The target was a SnoaL-like domain-containing protein from Pseudoalteromonas phenolica.

Target sequence: MTRCFAIFIVLLLVGCKSSLKQNNVPTIKPQVEQFISTYQARVDFDAFLKLYADSAQLEDLVYGHHAVGKSGIAAFYNWNGGNFKVIDDLKTFKVDRLIIDEQQRQAVITGHFNEFIYHGQKMGPWRFVMTLQFNEKGLITHQQDWINYTPKADFMTGKNLNKTIP

Starting minibinder sequence: MGEIEGLTGEQIDKTIEELQAEKAVLEAERDELEDLKDEIEEEFPDDKDGKKAAKELQKMIDKVEDKLYPVRNRLWNYFVYSAR

The two are predicted to dock like this:
């Protein structure tokens, strides 16, 4: 038992060393997890913005918005705290699927924003797909969002919620 | 759309608050007109002059709704841009 346990530990350590030595660049999985956890908490905006490269770009593909650089992304997100509140103290969103491609340094995140209040208006839930591309430093360089926002007709009549999340 | 790009978060929030205040004023005006129309229709349902007054009140309600539409449209654009 002790000899088999020691051999297993040595094999795991050698495997870890080989993986780190061959790559020479950090994996993106910790950065993707940091993106998710920081955004789900939606409290530390400076920490969230530090996940992006200075020249990062964000595209909102539903409405054609384009944010360039950290300053553009900061204006796009505008986590000003007191005007955004998730109902029932839930996290900002739930993740349904997470697909990570370490070789191409990209991730796909699917899920939905939980119901929330924004400037006193009840909003969501909103289904989404987000894609993230990372550089060799593990910073986001490009993001694409597809979000099922509150339909205009519902908003114009004072409705705040998408009807269903499957 | 070009209106919102380049604004700070503070400028976006200020504009939303101004639009919500404008919306609230118009909605209060509309609600007063609807209340008066409802009173006339309840008190004078079969009266010729009551029906005329209700029709004129509905025209005034429609004019307020025409003013509300662009305010609500701008609010929708700001919300879908910034509510993240």
């Amino acid at each position: 038992m002790t000899r088999c346990f020691a051999i297993f530990i040595v094999l795991l350590l050698v495997g870890c060393k080989s993986s780190l030595k061959q790559n020479n660049v950090p994996t993106i999985k910790p950065q993707v997890e940091q993106f998710i956890s920081t955004y789900q908490a939606r409290v530390d905006f400076d920490a969230f913005l530090k996940l992006y490269a200075d020249s990062a770009q964000l595209e909102d593909l539903v409405y054609g918005h384009h944010a360039v650089g950290k300053s553009g992304i900061a204006a796009f997100y505008n986590w000003n705290g007191g005007n955004f509140k998730v109902i029932d103290d839930l996290k900002t969103f739930k993740v349904d699927r997470l697909i990570i491609d370490e070789q191409q340094r990209q991730a796909v995140i699917t899920g939905h924003f939980n119901e929330f209040i924004y400037h006193g208006q009840k909003m969501g839930p909103w289904r989404f797909v987000m894609t993230l591309q990372f550089n060799e430093k593990g910073l986001i360089t490009h993001q694409q969002d597809w979000i099922n926002y509150t339909p205009k007709a519902d908003f114009m009549t004072g409705k705040n919620l998408n009807k269903t999340i499957p | 759309m070009g209106e919102i790009e380049g604004l700070t978060g503070e400028q976006i929030d200020k504009t939303i608050e101004e639009l919500q205040a404008e919306k609230a004023v118009l909605e209060a005006e509309r609600d007063e007109l609807e209340d008066l129309k409802d009173e006339i229709e309840e008190e004078f349902p079969d009266d010729k002059d009551g029906k005329k007054a209700a029709k004129e009140l509905q025209k005034m309600i429609d004019k307020v709704e025409d003013k509300l539409y662009p305010v609500r449209n701008r609010l929708w654009n700001y919300f879908v841009y910034s509510a993240r």

Every structure and binding effect described here was predicted by computation, and none was measured.

The first step assessed R84Y, and the binder was predicted to underperform the parent sequence. Its C-terminal Arg84 had reached in among the target's Phe76, Tyr77, Ile147 and Tyr149 and formed salt bridges with Asp60 and Asp145. Tyrosine kept that packing, added the target's Phe113 and Trp126, and hydrogen-bonded to Asp145, but gave up the salt bridges. A rigid ring may have suited the pocket less well than a flexible chain.

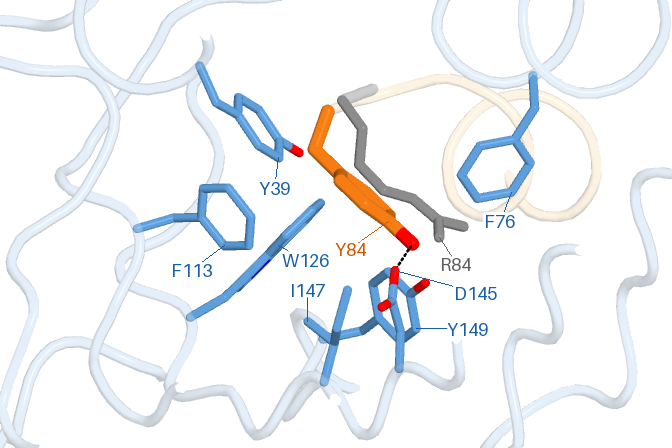
R84Y, with the old side chain in gray, the new one in orange, and target residues including Phe76, Asp145 and Tyr149 in blue. These views use one predicted model apiece and draw its polar contacts as dashes; the discussion ignores those that don't recur across predictions.

With I12L/Q20M/L75R, predicted binding went down. In the binder's first helix, Leu12 lost the marginal contact isoleucine had made, and Met20 lay against the target's His119 where glutamine had hydrogen-bonded to its backbone. In the second helix, Arg75 stayed on the target's Phe155 and bonded to Gln121. This step could not separate their effects.

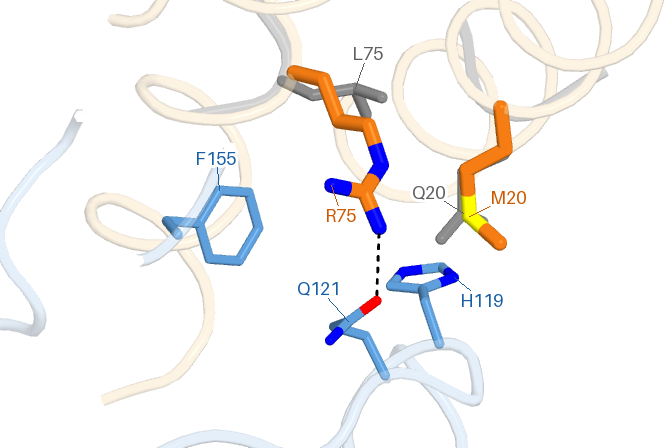
L75R and Q20M, shown with the target's His119, Gln121 and Phe155.

Introduced into this binder, M1G was a neutral change for modelled binding and was not kept. Neither methionine nor glycine held a steady target contact from the N-terminus, so there was probably little to lose.

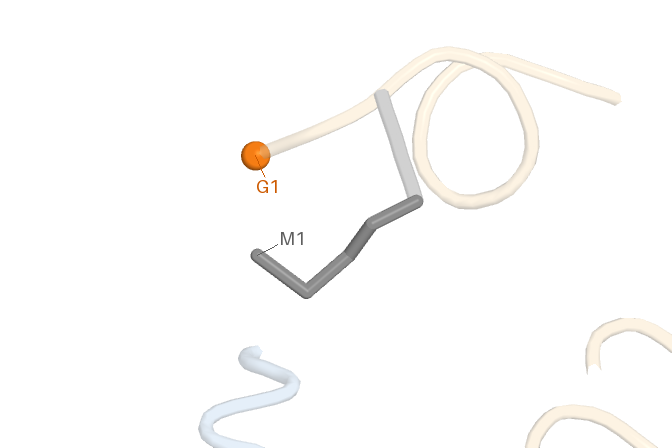
M1G, with the old binder laid onto the new pose and no target residue close enough to draw.

G9F left the predicted interaction undisturbed. The binder's Gly9, in the first helix, had made a backbone hydrogen bond to the target's Asn78, whereas phenylalanine lay along the stretch from Ala75 to Asn78. There was evidently room for a large side chain, but the extra packing brought no net benefit, and glycine stayed.

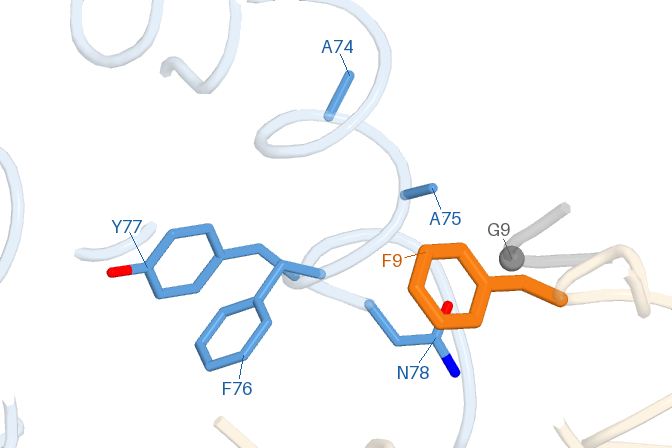
G9F beside target residues Ala74 through Asn78.

After F79M, the binder showed a predicted gain in affinity over the parent sequence. Both side chains reached from the second helix to the target's Tyr118, His119, Gln121, Met123 and Phe155, so the contacts alone did not explain the gain. Flexible methionine may have settled into this uneven surface more easily than a flat ring. F79M was carried forward.

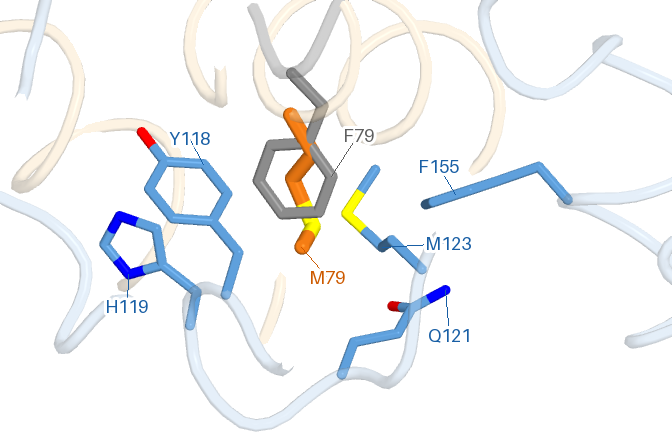
F79M among the target's Tyr118, His119, Gln121, Met123 and Phe155.

Relative to the new parent sequence, I16G seemed to strongly disfavor complex formation in the model. The binder's Ile16 had rested on the target's His119, and with glycine there the binder could not be placed reliably. Removing the side chain probably cost both hydrophobic contact and stability in the first helix.

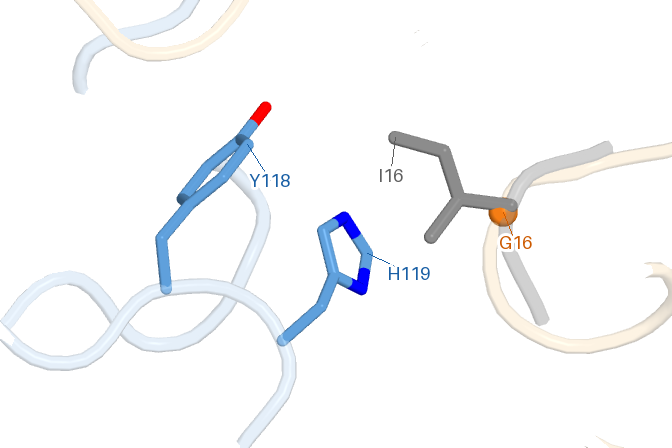
I16G laid onto the earlier design's pose, beside the target's Tyr118 and His119.

When I16P was assessed, the binder fell far short of the parent sequence in predicted binding. Again, no trustworthy binding arrangement emerged. Proline lacks the backbone NH that a helix needs, so it may have distorted the first helix as well as losing isoleucine's fit against the target's His119.

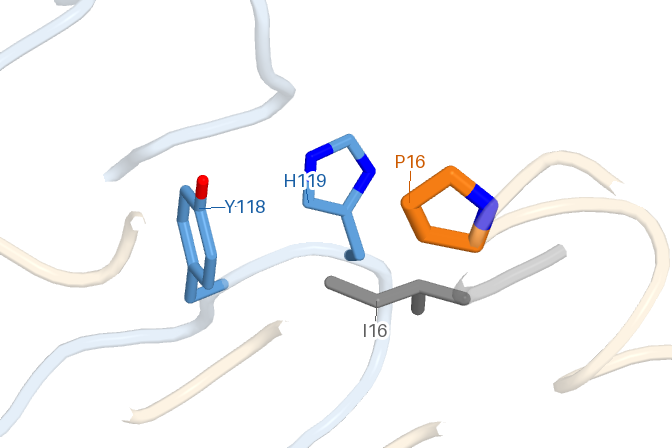
I16P near the target's Tyr118 and His119.

With G9T/S82G/R84L, computed binding went up. The binder's Thr9 packed against and hydrogen-bonded to the target's Asn78, which glycine had only grazed in the parent sequence. Gly82 lost serine's side-chain bond to the target's Tyr118, but its backbone bonded to both Tyr118 and Asn78. Leu84 gave up the salt bridge to the target's Asp60, kept Phe76, Ile147 and Tyr149, and added Tyr77, Phe113 and a backbone bond to Trp79.

Leucine plausibly suited this largely aromatic pocket, being hydrophobic but more compact than the tyrosine tried earlier. No change could be credited individually, and all three joined the parent sequence.

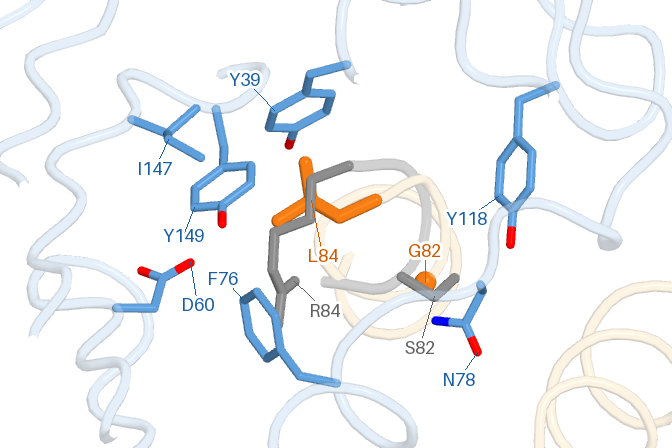
R84L and S82G, with target residues including Asp60, Phe76, Asn78, Tyr118 and Tyr149.

I16V/E17D/Y69H was a major setback for predicted binding. The binder's Val16 still touched the target's His119 but no longer reached Tyr118, while Asp17, like glutamate, only brushed His119. In the second helix, His69 stayed on the target's Met156 but lost tyrosine's hydrogen bond to Lys152. The shorter residue at 16 was a likely contributor, given the earlier results there, though it was not tested alone.

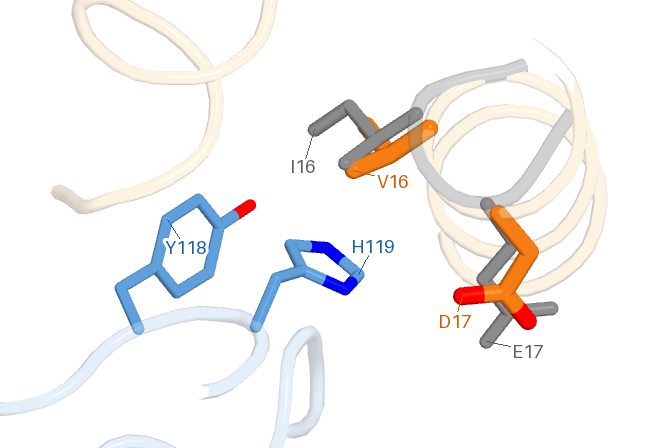
I16V and E17D beside the target's Tyr118 and His119.

M1I left the modelled interaction essentially as it was. Isoleucine settled on the target's Tyr63, where methionine had made no lasting contact, but a contact from a loose chain end was probably worth little. The binder kept Met1.

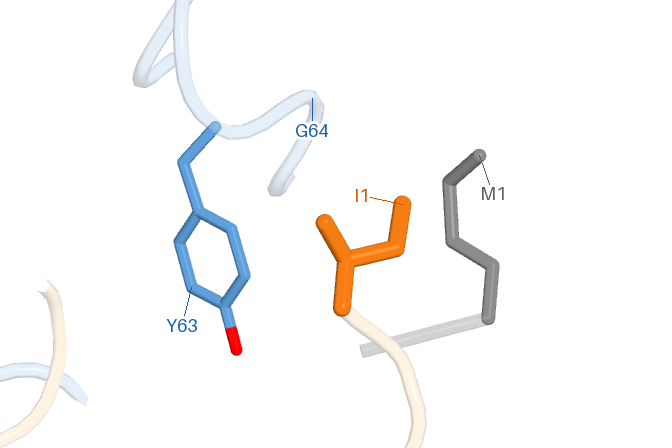
M1I near the target's Tyr63 and Gly64, with the old binder laid onto the new pose.

After A83D, the binder showed a large loss in predicted affinity. Ala83, at the end of the second helix, had been tucked against the target's Phe116, Tyr118 and Trp126, with its backbone bonded to Arg42. Aspartate lost all of this and only skimmed the target's Phe76 and Tyr77. A niche lined with rings was probably a poor place for a larger, charged group that would have to shed its water.

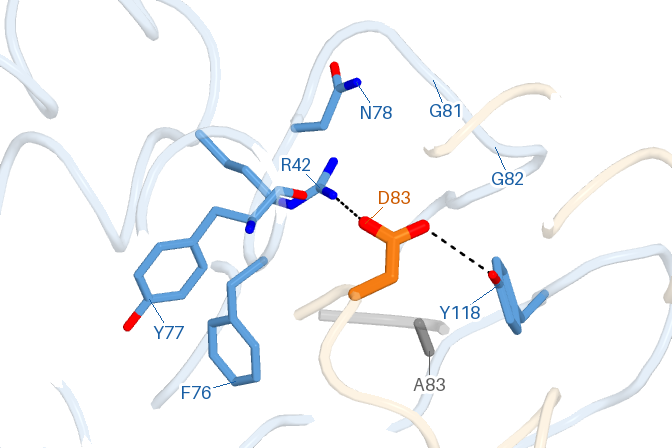
A83D, with target residues including Arg42, Phe76, Tyr77 and Tyr118.

Relative to the parent sequence, N73V appeared to leave predicted complex formation unaffected. The binder's Asn73, in the second helix, had touched and hydrogen-bonded to the target's Lys152. Valine lost the bond but packed on both Lys152 and Met156, apparently an even trade. The change was not adopted.

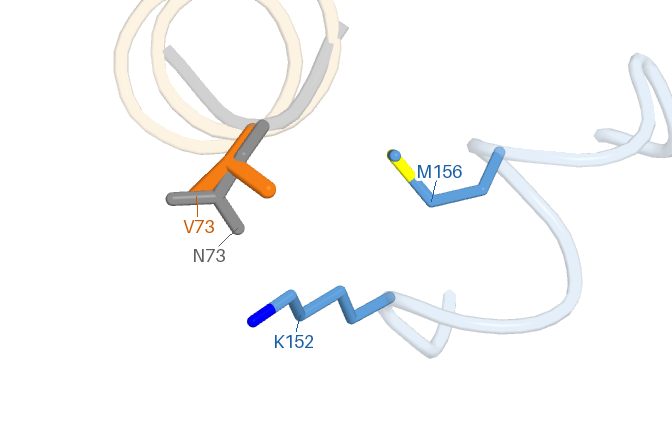
N73V beside the target's Lys152 and Met156.

The next step assessed I16T/Y78K/Y81F, and the binder was expected to perform far below the parent sequence. Its Thr16, like valine, kept the target's His119 and lost Tyr118. Lys78 was as marginal at the interface as tyrosine had been, and Phe81 preserved the packing on the target's Tyr63 and Tyr149. Suspicion again fell on position 16, although the other changes could have contributed.

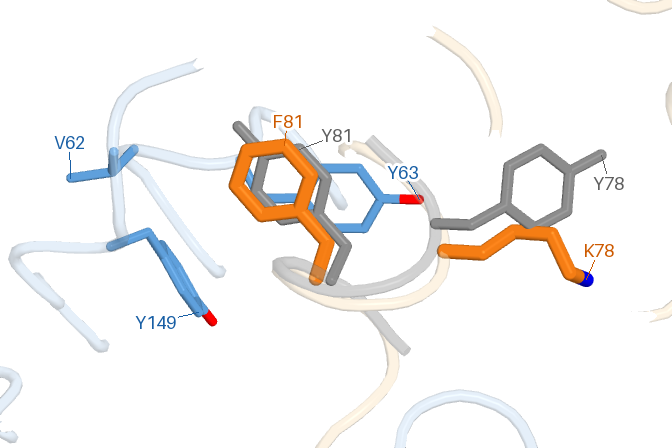
Y81F and Y78K, shown with the target's Val62, Tyr63 and Tyr149.

With L75R alone, predicted binding dropped. The binder's Leu75 had covered the target's Phe155, whereas arginine now left that ring and hydrogen-bonded to the backbone of His119. Since arginine had stayed on Phe155 in the earlier combination, which also fared worse, a charged side chain seemed a poor substitute for leucine in either orientation.

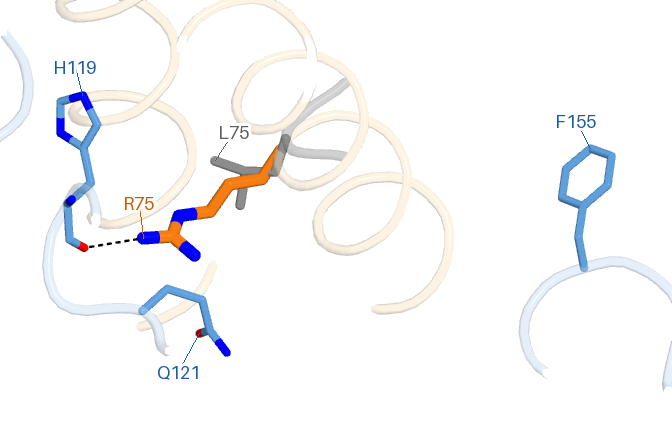
L75R with the target's His119, Gln121 and Phe155.

Introduced together, T9P/Y69M/N73E set modelled binding back. The binder's Pro9 touched the target's Asn78 and Asn80 but lacked threonine's hydrogen bond. Met69 stayed on the target's Met156 and lost the bond to Lys152, while Glu73 formed a salt bridge with that lysine and also reached Met156. The new charge pair was apparently not enough to offset the lost hydrogen bonds or any strain from proline.

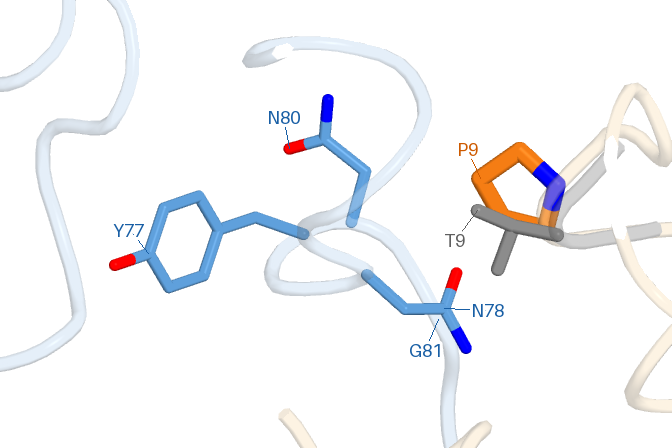
T9P beside the target's Tyr77, Asn78, Asn80 and Gly81.

W76F undermined the predicted interaction. The binder's Trp76 had packed against the target's Pro151, Lys152 and Phe155 and hydrogen-bonded to the backbone of Thr150. Phenylalanine touched Thr150, Lys152 and Phe155 but lost Pro151 and had no ring NH to donate. The site seemed to reward the size and polar edge of an indole.

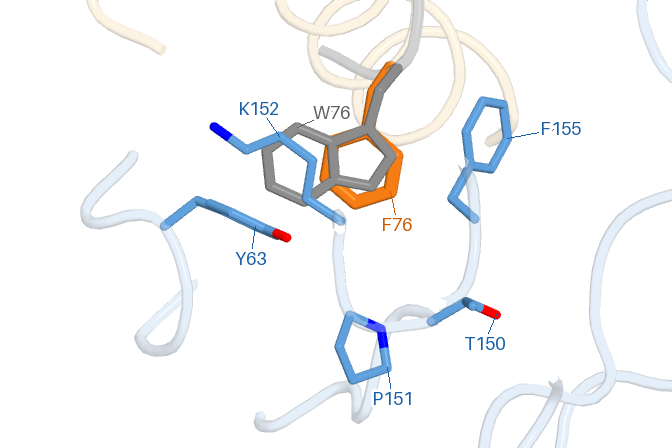
W76F among the target's Tyr63, Thr150, Pro151, Lys152 and Phe155.

After L75K, the binder showed lower computed affinity than the parent sequence. Lysine left the target's Phe155 and hydrogen-bonded to Gln121. As with arginine, an exposed polar bond probably could not repay the loss of leucine's hydrophobic fit.

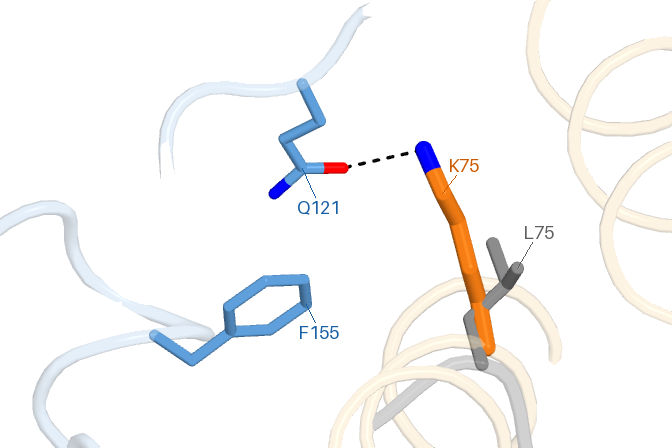
L75K beside the target's Gln121 and Phe155.

Relative to the parent sequence, Q20S was predicted to disfavor complex formation. The binder's Gln20 had stretched from the first helix to hydrogen-bond with the backbone of the target's His119. Serine was apparently too short and only grazed Gln121. This fitted the earlier methionine variant, which had the length but made no such bond.

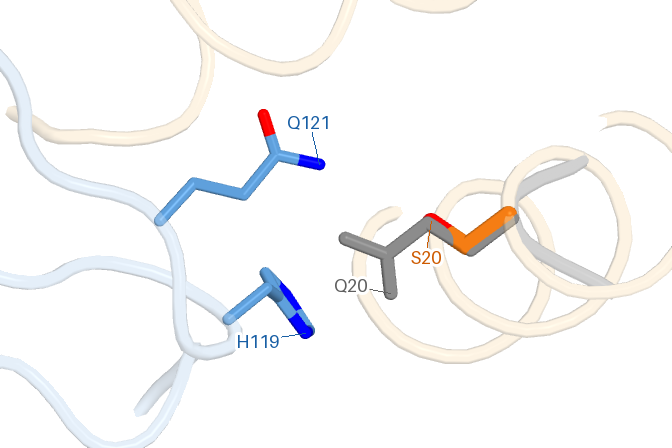
Q20S near the target's His119 and Gln121.

The best design overall carried G9T/F79M/S82G/R84L. It was predicted to bind far better than the starting design, and its interface was modelled with confidence.

Final sequence: MGEIEGLTTEQIDKTIEELQAEKAVLEAERDELEDLKDEIEEEFPDDKDGKKAAKELQKMIDKVEDKLYPVRNRLWNYMVYGAL

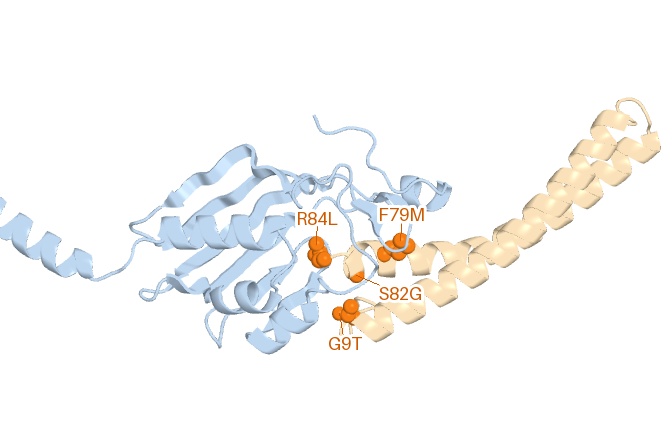
The whole final complex, with the target in pale blue, the binder in pale orange, and side chains that differ from the start as orange spheres.

For this target, the predictions favored a binder whose C-terminus fitted snugly among the target's aromatic residues. That meant a small, nonpolar alanine at binder position 83, against the target's Phe116, Tyr118 and Trp126. Leucine at 84, glycine at 82 and threonine at 9 were favored as a set. Along the second helix, the preferred residues were methionine at 79, leucine at 75 on the target's Phe155, and tryptophan at 76 bonding to the backbone of Thr150. The first helix did best with isoleucine at 16, against the target's Tyr118 and His119, and glutamine at 20, long and polar enough to bond to the His119 backbone.

The predictions went most strongly against aspartate at binder position 83 and glycine or proline at 16, and the combinations placing valine or threonine at 16 also fared very badly. Smaller penalties came with a positive charge at 75, phenylalanine at 76, serine at 20 and tyrosine at 84. Both combinations that replaced the binder's Tyr69 lost ground, which argued tentatively for keeping it. Positions 1, 9 and 73 tolerated the single changes tried, but added contacts there did not by themselves improve predicted binding.